The target is a bacterial RelE/StbE-family mRNA interferase toxin from a type II toxin-antitoxin system.

Target sequence: MYKLDFTQNGFSSLGSLDKNVAQRILNKLKWLISNADEVRHISLRSNLAGLYKFRIGDWRVIYAIDQSRKILTVHKIGHRKDVYAD

Starting antibody Fv (H: heavy, L: light, each numbered sequentially; unprefixed residues are the target's): VH: EVQLVESGGALVQPGRSLRLSCAASGFASGEYQLHWVRQAPGKGLEWVSGIFWADGITGYADSVKGRFTISRDNAKNSLYLQVNSLRAEDTALYYCVKGEPVMIPGGGQKYLFPYWGQGTLVTVSS VL: DIVMTQFPLSLPVTPGEPASISCRSSQSLELLDVDDDLDWYLQKPGQSPQLLIYLVSNRFSGVPDRFSGSGSGTDFTLKISRVEAEDVGVYYCMQRLDGYTFGQGTRLEIK

Backbone model:
């Protein structure tokens, strides 16, 4: 139903992962786009940018949804330490 | 032995379209990334677009998104770049680049860009 | 988006002497427990770019040991301990953390 799209940062962050991790994340993203109308999308804090997060083990996917065009756009994939680390 | 051979570059007028091709060979894995990187005459390198082998996952530089479309034919092991609405600033030598998973220190793998073709020249001039 | 800035832009050298090329990123490439995604390329005259150094300091297969890389965060350096005539060309740094962006290049020439 939904199409999967990537920003250039989303694409490069996927490409920088270990090969096996990248494949696992892609499998979970395929599940997410197949179930996008049923899933409760978890917004980032405040959600000022219209972004959501999806958890895959120790990894986080930051994404946006365009419901009218049925497109899920990945903005970034990162390890939980890197996304919220200080 | 990895080989990447680009074709389809030409001299065209602004607003026209071209289809660039890259014939890829010398690797058996279905798990690879292919990219287009361009170099304007006398200038530096600019990443244009990429595609991840397994699922056709694609990315574009902001300067070309909406005008360029990357695609592949897995049966032919070929990469394509449809370049539409060409502008003078799109004039460049377009390289086909293969991302290669390389074992890194400490374990795991990262995709590096060691394999580049010879390029195909696109000239946009009125 | 991360901007990569190289200096110098032109580097004339005498064969046998060392050379040093700097690359600065507009944002830190350092992650808490992960490699800096910073690579170095050489484009010899009339050739396609070739990978020299990956992940800041690792020489790619077949690269002579006179090439070395160092740095972290925002500042990175490529060093050639003794320049040879075959080292002539344009050197590029590239970051892979946020998109893929190259420095503007450093042209190394024999004087």
């Amino acid at each position: 139903m939904y199409k999967l799209d990537f920003t250039q940062n989303g694409f490069s962050s996927l490409g920088s992962l270990d090969k096996n991790v990248a494949q696992r994340i892609l499998n979970k993203l395929k599940w997410l786009i197949s179930n996008a109308d049923e899933v409760r999308h978890i917004s980032l804090r405040s959600n000022l940018a219209g972004l959501y997060k999806f958890r895959i083990g120790d990894w986080r996917v930051i994404y946006a949804i365009d419901q009218s065009r049925k497109i899920l756009t990945v903005h970034k994939i990162g390890h939980r330490k890197d996304v919220y680390a200080d | 032995e990895v080989q990447l051979v680009e074709s389809g570059g030409a001299l065209v007028q602004p607003g026209r379209s071209l289809r660039l091709s890259c014939a890829a060979s010398g690797f058996a894995s279905g798990e690879y990334q292919l990219h287009w990187v361009r170099q304007a005459p006398g200038k530096g390198l600019e990443w244009v677009s990429g595609i991840f082998w397994a699922d056709g996952i694609t990315g574009y530089a902001d300067s070309v998104k909406g005008r360029f479309t990357i695609s592949r034919d897995n049966a032919k092991n070929s990469l394509y770049l449809q370049v539409n609405s060409l502008r003078a600033e799109d004039t460049a030598l377009y390289y086909c680049v293969k991302g290669e998973p390389v074992m890194i220190p400490g374990g795991g793998q990262k995709y590096l860009f060691p394999y580049w073709g010879q390029g195909t020249l696109v000239t946009v001039s009125s | 988006d991360i901007v990569m800035t190289q200096f110098p832009l032109s580097l004339p050298v005498t064969p046998g002497e060392p050379a040093s090329i700097s690359c600065r990123s507009s944002q830190s490439l350092e992650l808490l427990d992960v490699d800096d995604d910073l690579d170095w390329y050489l484009q010899k005259p009339g050739q396609s770019p070739q990978l020299l150094i990956y992940l800041v300091s690792n020489r790619f297969s077949g690269v002579p040991d006179r090439f070395s890389g160092s740095g972290s965060g925002t500042d990175f350096t490529l060093k050639i301990s003794r320049v040879e005539a075959e080292d002539v060309g344009v050197y590029y740094c590239m970051q892979r953390l946020d998109g893929y962006t190259f420095g503007q290049g450093t042209r190394l020439e024999i004087k």

All structures and binding effects described here are computed predictions, not measurements.

H:Gly108→Pro with L:Tyr100→Asp is strongly disfavored by the calculation. In the starting design, L:Tyr100 of CDR-L3 rests against the helical Phe11 and Ser12, while H:Gly108 only grazes Asp18. The mutant cannot be placed reliably, but a carboxylate is plausibly a poor neighbor for a phenyl ring.

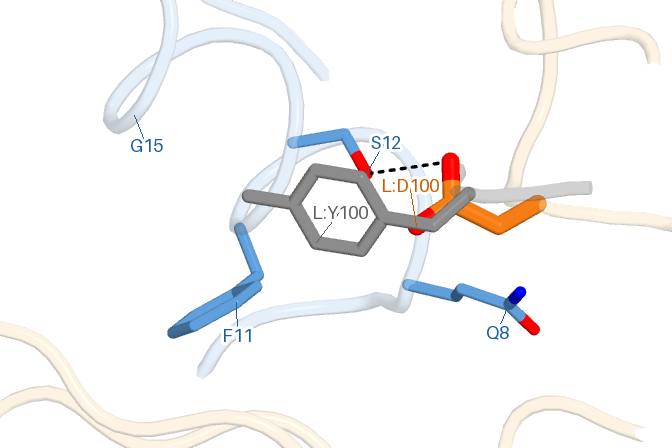
L:Tyr100→Asp near Gln8, Phe11 and Ser12, with old side chains gray, new ones orange and target residues blue. In every panel, a dashed line is a polar contact in that particular model; a bond that most other predictions lack is treated as absent in the text.

With H:Gly50→Lys and H:Asp55→Gly, both in CDR-H2, predicted affinity falls sharply and the binding mode becomes uncertain. The first mutation puts a long, charged side chain where glycine skims Phe11, and the second removes a salt bridge to Lys30. Either could contribute.

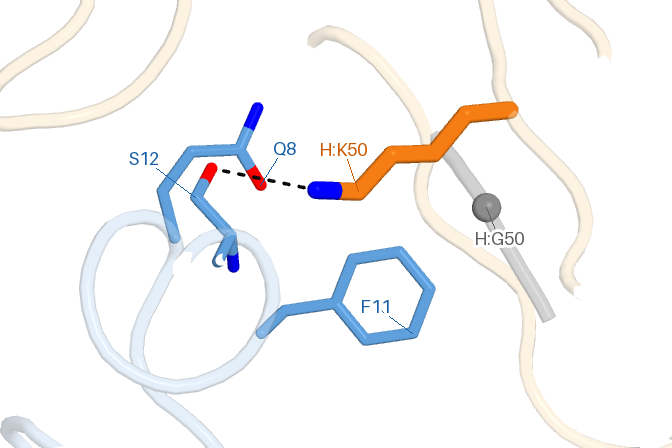
H:Gly50→Lys beside Gln8, Phe11 and Ser12.

Combining H:Gly59→Trp and L:Gly99→Asn is predicted to diminish binding greatly. H:Gly59 lies at the edge of Phe11, and the L:Gly99 backbone hydrogen-bonds to Ser12. No dependable complex emerges, so crowding by the new side chains is only an inference.

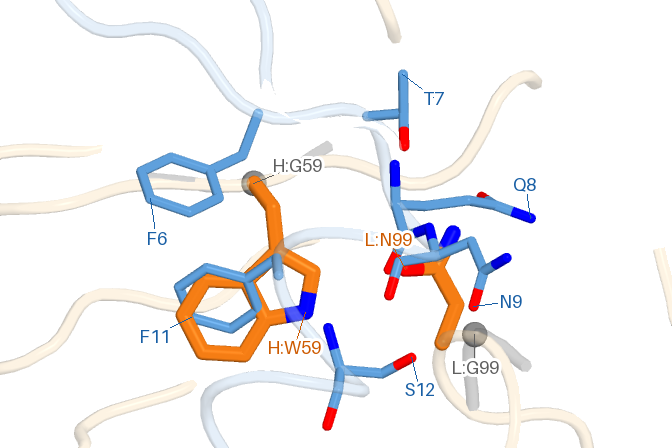
H:Gly59→Trp and L:Gly99→Asn overlaid on the earlier pose, near Phe6, Gln8, Phe11 and Ser12.

The mutant carrying H:Gln109→Lys and L:Leu32→Ser is expected to be a weaker binder. At H:109 in CDR-H3, a backbone hydrogen bond to Asp18 gives way to glancing contacts, including one with the like-charged Lys19. L:Ser32 trades leucine's packing against Lys81 for a hydrogen bond to Asp82. Some contacts form elsewhere, but the Lys30 salt bridge and a bond to Gln8 go. The starting design remains the reference.

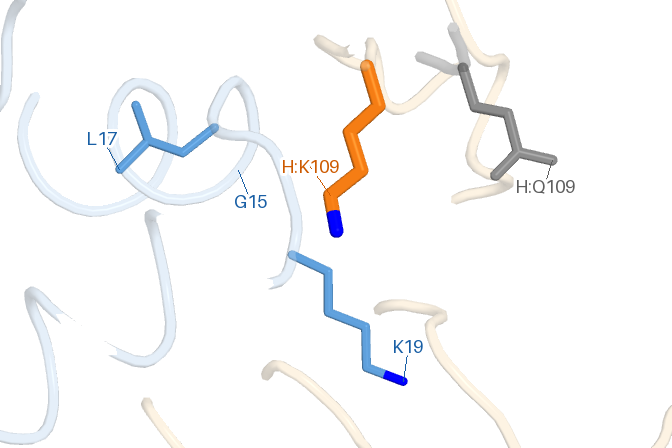
H:Gln109→Lys near Gly15, Leu17 and Lys19, with the old binder overlaid on the new pose.

H:Gly59→Val plus L:Tyr100→Val is far less likely to bind, by the model, which finds no trustworthy arrangement. Both positions border Phe11. Valine is hydrophobic, but it may be too bulky for the glycine's spot and too short to replace the tyrosine ring.

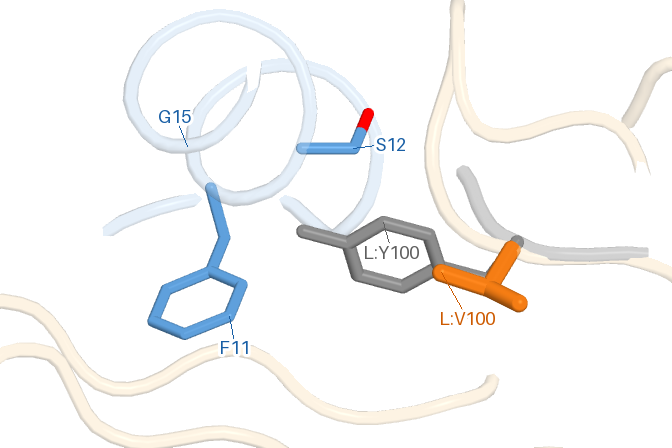
L:Tyr100→Val overlaid on the earlier pose, beside Phe11, Ser12 and Gly15.

For H:Ile57→Val with L:Asp98→Ala, predicted affinity rises. The smaller valine keeps isoleucine's hydrophobic contacts with Phe6 and Leu26, though not Phe11, and alanine only brushes Asn9, where aspartate sat snugly. H:Trp53 gains a hydrogen bond to Gln23, so trimming may let the antibody settle differently. The Lys30 salt bridge disappears, suggesting it is dispensable. This mutant becomes the reference.

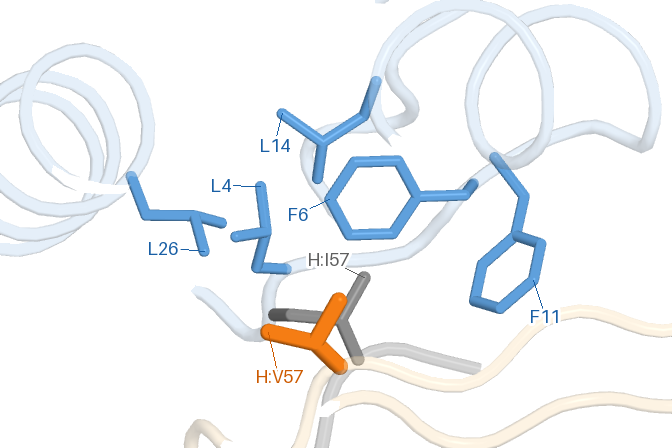
H:Ile57→Val among Leu4, Phe6, Phe11, Leu14 and Leu26.

H:Thr58→Met and L:Gly99→Tyr together leave predicted affinity about level. H:58 stays peripheral, while the tyrosine lies against Gln8 and Phe11, keeps the backbone bond to Ser12 and swaps the one to Asn9 for Gln8. The pose shifts, costing the H:Lys65 salt bridge to Asp5 and H:His35's contact with Phe11. Gains and losses appear to cancel, and neither mutation is kept.

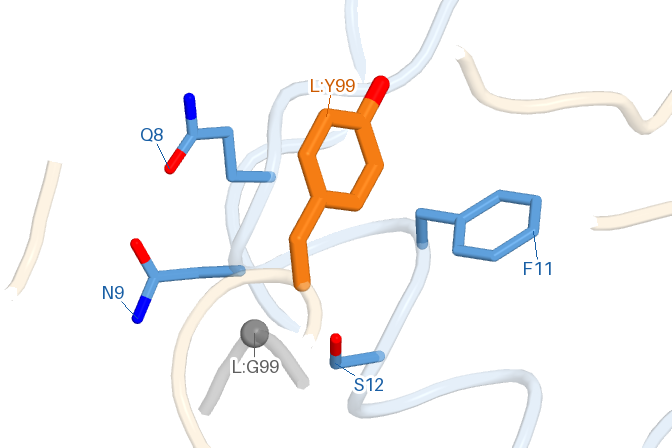
L:Gly99→Tyr with Gln8, Asn9, Phe11 and Ser12.

Pairing H:Asp55→Glu with L:Leu32→Ser is favored by the calculation. H:55 goes from a marginal contact with Lys30 to no lasting contact. In CDR-L1, leucine now only grazes Asp82, whereas serine hydrogen-bonds to it through both backbone and side chain. A hydroxyl suits this acidic loop residue and plausibly explains the gain, although the same serine did not improve the prediction alongside H:Lys109. Both mutations enter the reference.

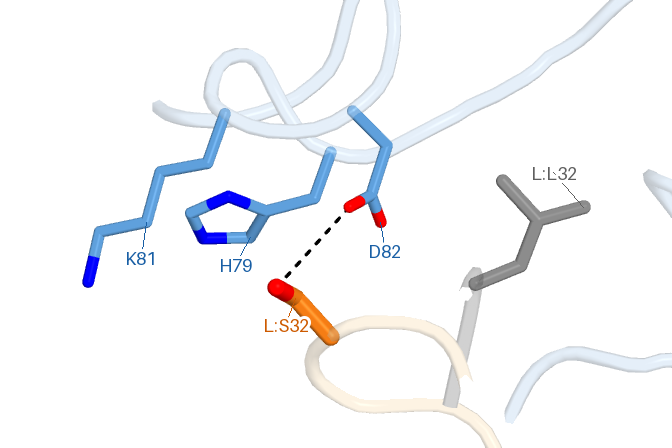
L:Leu32→Ser near His79, Lys81 and Asp82, with the old binder overlaid on the new pose.

H:Gly59→Gln with L:Tyr100→Trp is expected to be a much weaker binder. Locally it looks reasonable: glutamine bonds to the backbone of Phe6 and Thr7 and lies against Gln8 and Phe11, while tryptophan retains tyrosine's partners. However, the Asp5 salt bridge, H:His35's contact with Phe11 and the bond to Asp18 are lost. The added bulk may displace these neighbors.

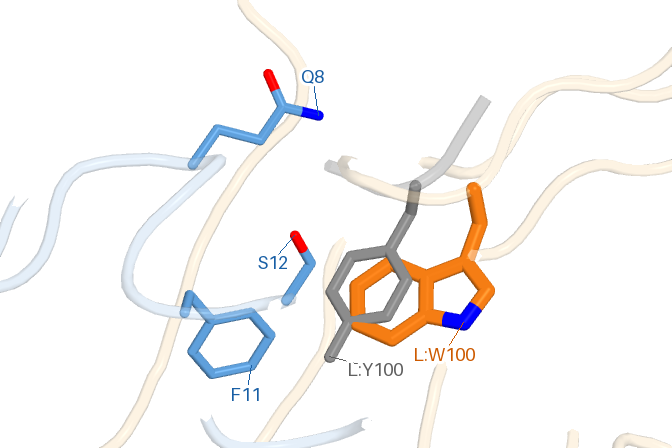
L:Tyr100→Trp against Gln8, Phe11 and Ser12.

In CDR-H3, H:Gly107→Thr and H:Tyr111→Glu are predicted to boost binding. H:107 makes no persistent contact before or after, and glutamate only skims Lys19, which tyrosine leaned on. The benefit may be indirect: H:Gln33 bonds to the Gly15 backbone, H:Trp53 settles against Gln23, and H:Glu31 exchanges its Lys19 salt bridge for a backbone hydrogen bond. Both mutations are carried into the reference.

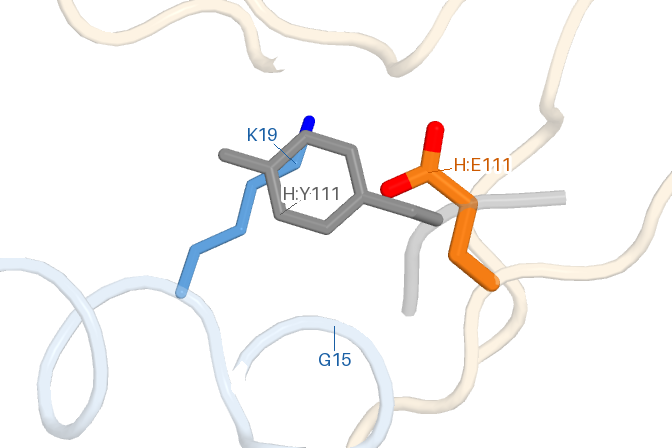
H:Tyr111→Glu near Gly15 and Lys19.

Predicted affinity falls steeply with H:Gly59→Pro and L:Ser32→Asn, and no reliable pose is found. Proline constrains the backbone beside Phe11, while asparagine may not reproduce serine's fit against Lys81 and its bonds to Asp82.

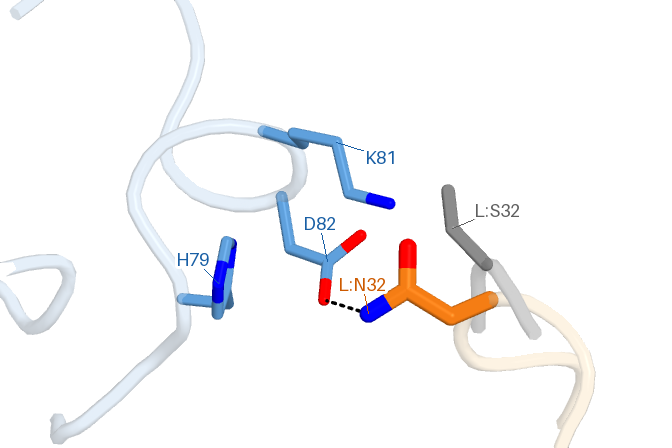
L:Ser32→Asn near His79, Lys81 and Asp82.

The model rates H:Gly50→Pro with H:Glu111→Gly as much less likely to bind and cannot place it with confidence. The glutamate has little direct contact to lose, so suspicion falls on H:50, where proline, like lysine earlier, may not fit beside Phe11.

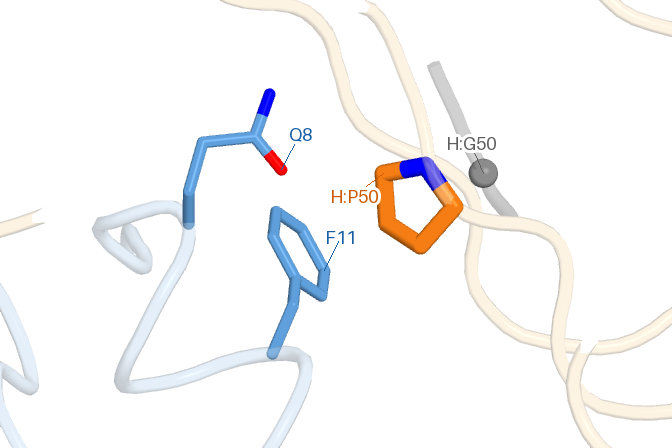
H:Gly50→Pro next to Gln8 and Phe11.

H:Phe52→Val with H:Lys110→Ser is heavily disfavored by the calculation. The CDR-H2 phenylalanine spans Phe11, Leu14 and Gly15, but valine reaches only Phe11, probably leaving hydrophobic surface uncovered. H:110 loses just a faint contact with Ser16. Farther away, L:Ser32 loses its Lys81 contact and its backbone bond to Asp82.

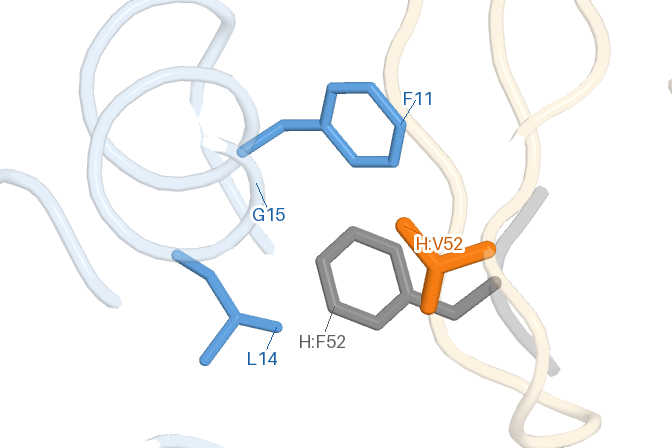
H:Phe52→Val facing Phe11, Leu14 and Gly15.

Together, L:Gly99→Ala and L:Tyr100→Leu are predicted to diminish binding severely. Alanine touches Gln8 but lacks glycine's backbone bonds to Asn9 and Ser12. Leucine bonds to Ser12 through its backbone, yet gives up tyrosine's packing on Phe11 and Ser12, suggesting that hydrophobicity alone is insufficient here.

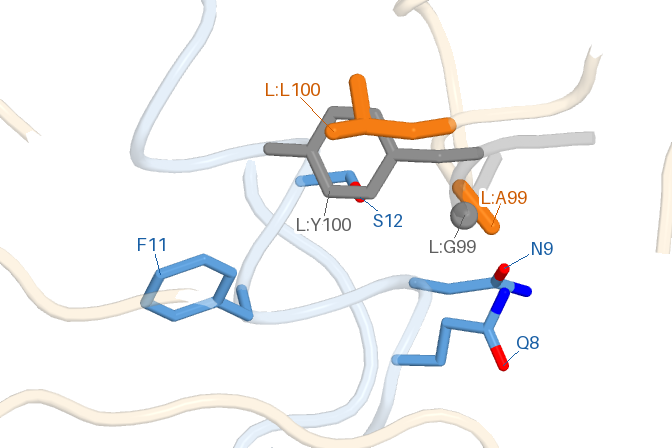
L:Gly99→Ala and L:Tyr100→Leu with Gln8, Asn9, Phe11 and Ser12.

With H:Glu111→Ile and L:Tyr100→Arg, a far weaker binder is expected. H:111 stays marginal, brushing Gly15 instead of Lys19. Arginine makes a backbone bond to Gln8 but no longer covers Phe11 and Ser12, and L:Gly99 loses its Ser12 bond. Disruption of CDR-L3 seems the likelier cause.

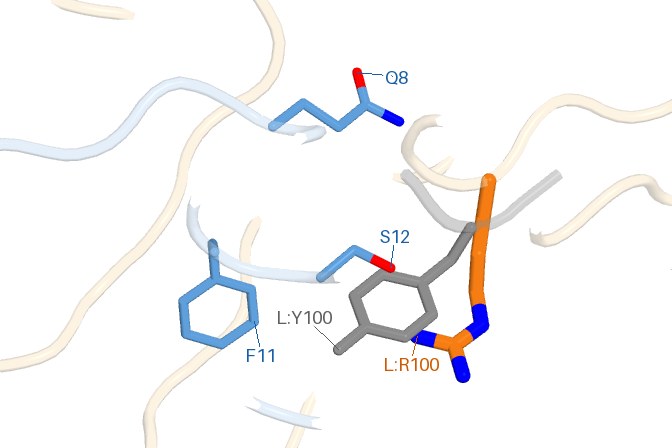
L:Tyr100→Arg near Gln8, Phe11 and Ser12.

The best design carries H:Asp55→Glu, H:Ile57→Val, H:Gly107→Thr, H:Tyr111→Glu, L:Leu32→Ser and L:Asp98→Ala. It is expected to bind far more strongly than the starting antibody, with a confidently modelled interface.

Final sequence: VH: EVQLVESGGALVQPGRSLRLSCAASGFASGEYQLHWVRQAPGKGLEWVSGIFWAEGVTGYADSVKGRFTISRDNAKNSLYLQVNSLRAEDTALYYCVKGEPVMIPGTGQKELFPYWGQGTLVTVSS VL: DIVMTQFPLSLPVTPGEPASISCRSSQSLELSDVDDDLDWYLQKPGQSPQLLIYLVSNRFSGVPDRFSGSGSGTDFTLKISRVEAEDVGVYYCMQRLAGYTFGQGTRLEIK

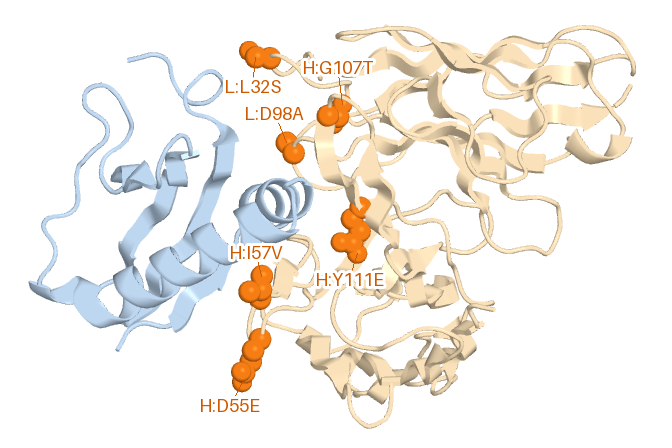
The whole final complex, with the target pale blue, the binder pale orange and side chains that differ from the start as orange spheres.

The predictions favor a close-fitting, largely aromatic enclosure for Phe11, built from H:His35, H:Trp47, H:Phe52 and L:Tyr100, with compact, hydrophobic H:Val57 also reaching Phe6 and Leu26. Around it, they favor H:Trp53 against Lys19 and Gln23, H:Gln33 bonding to Gly15, and backbone bonds from L:99 to Ser12 and H:Glu31 to Lys19. At the edges, positive H:Lys65 pairs with Asp5, negative L:Asp33 with Lys81, and small, polar L:Ser32 with Asp82.

They argue against replacing the glycines at H:50 and H:59, shrinking H:Phe52, or exchanging L:Tyr100, even for tryptophan. L:99 can accommodate tyrosine with a shifted pose, and the Lys30 salt bridge appears unnecessary. Since every mutant carries two mutations, these preferences for individual positions remain inferences.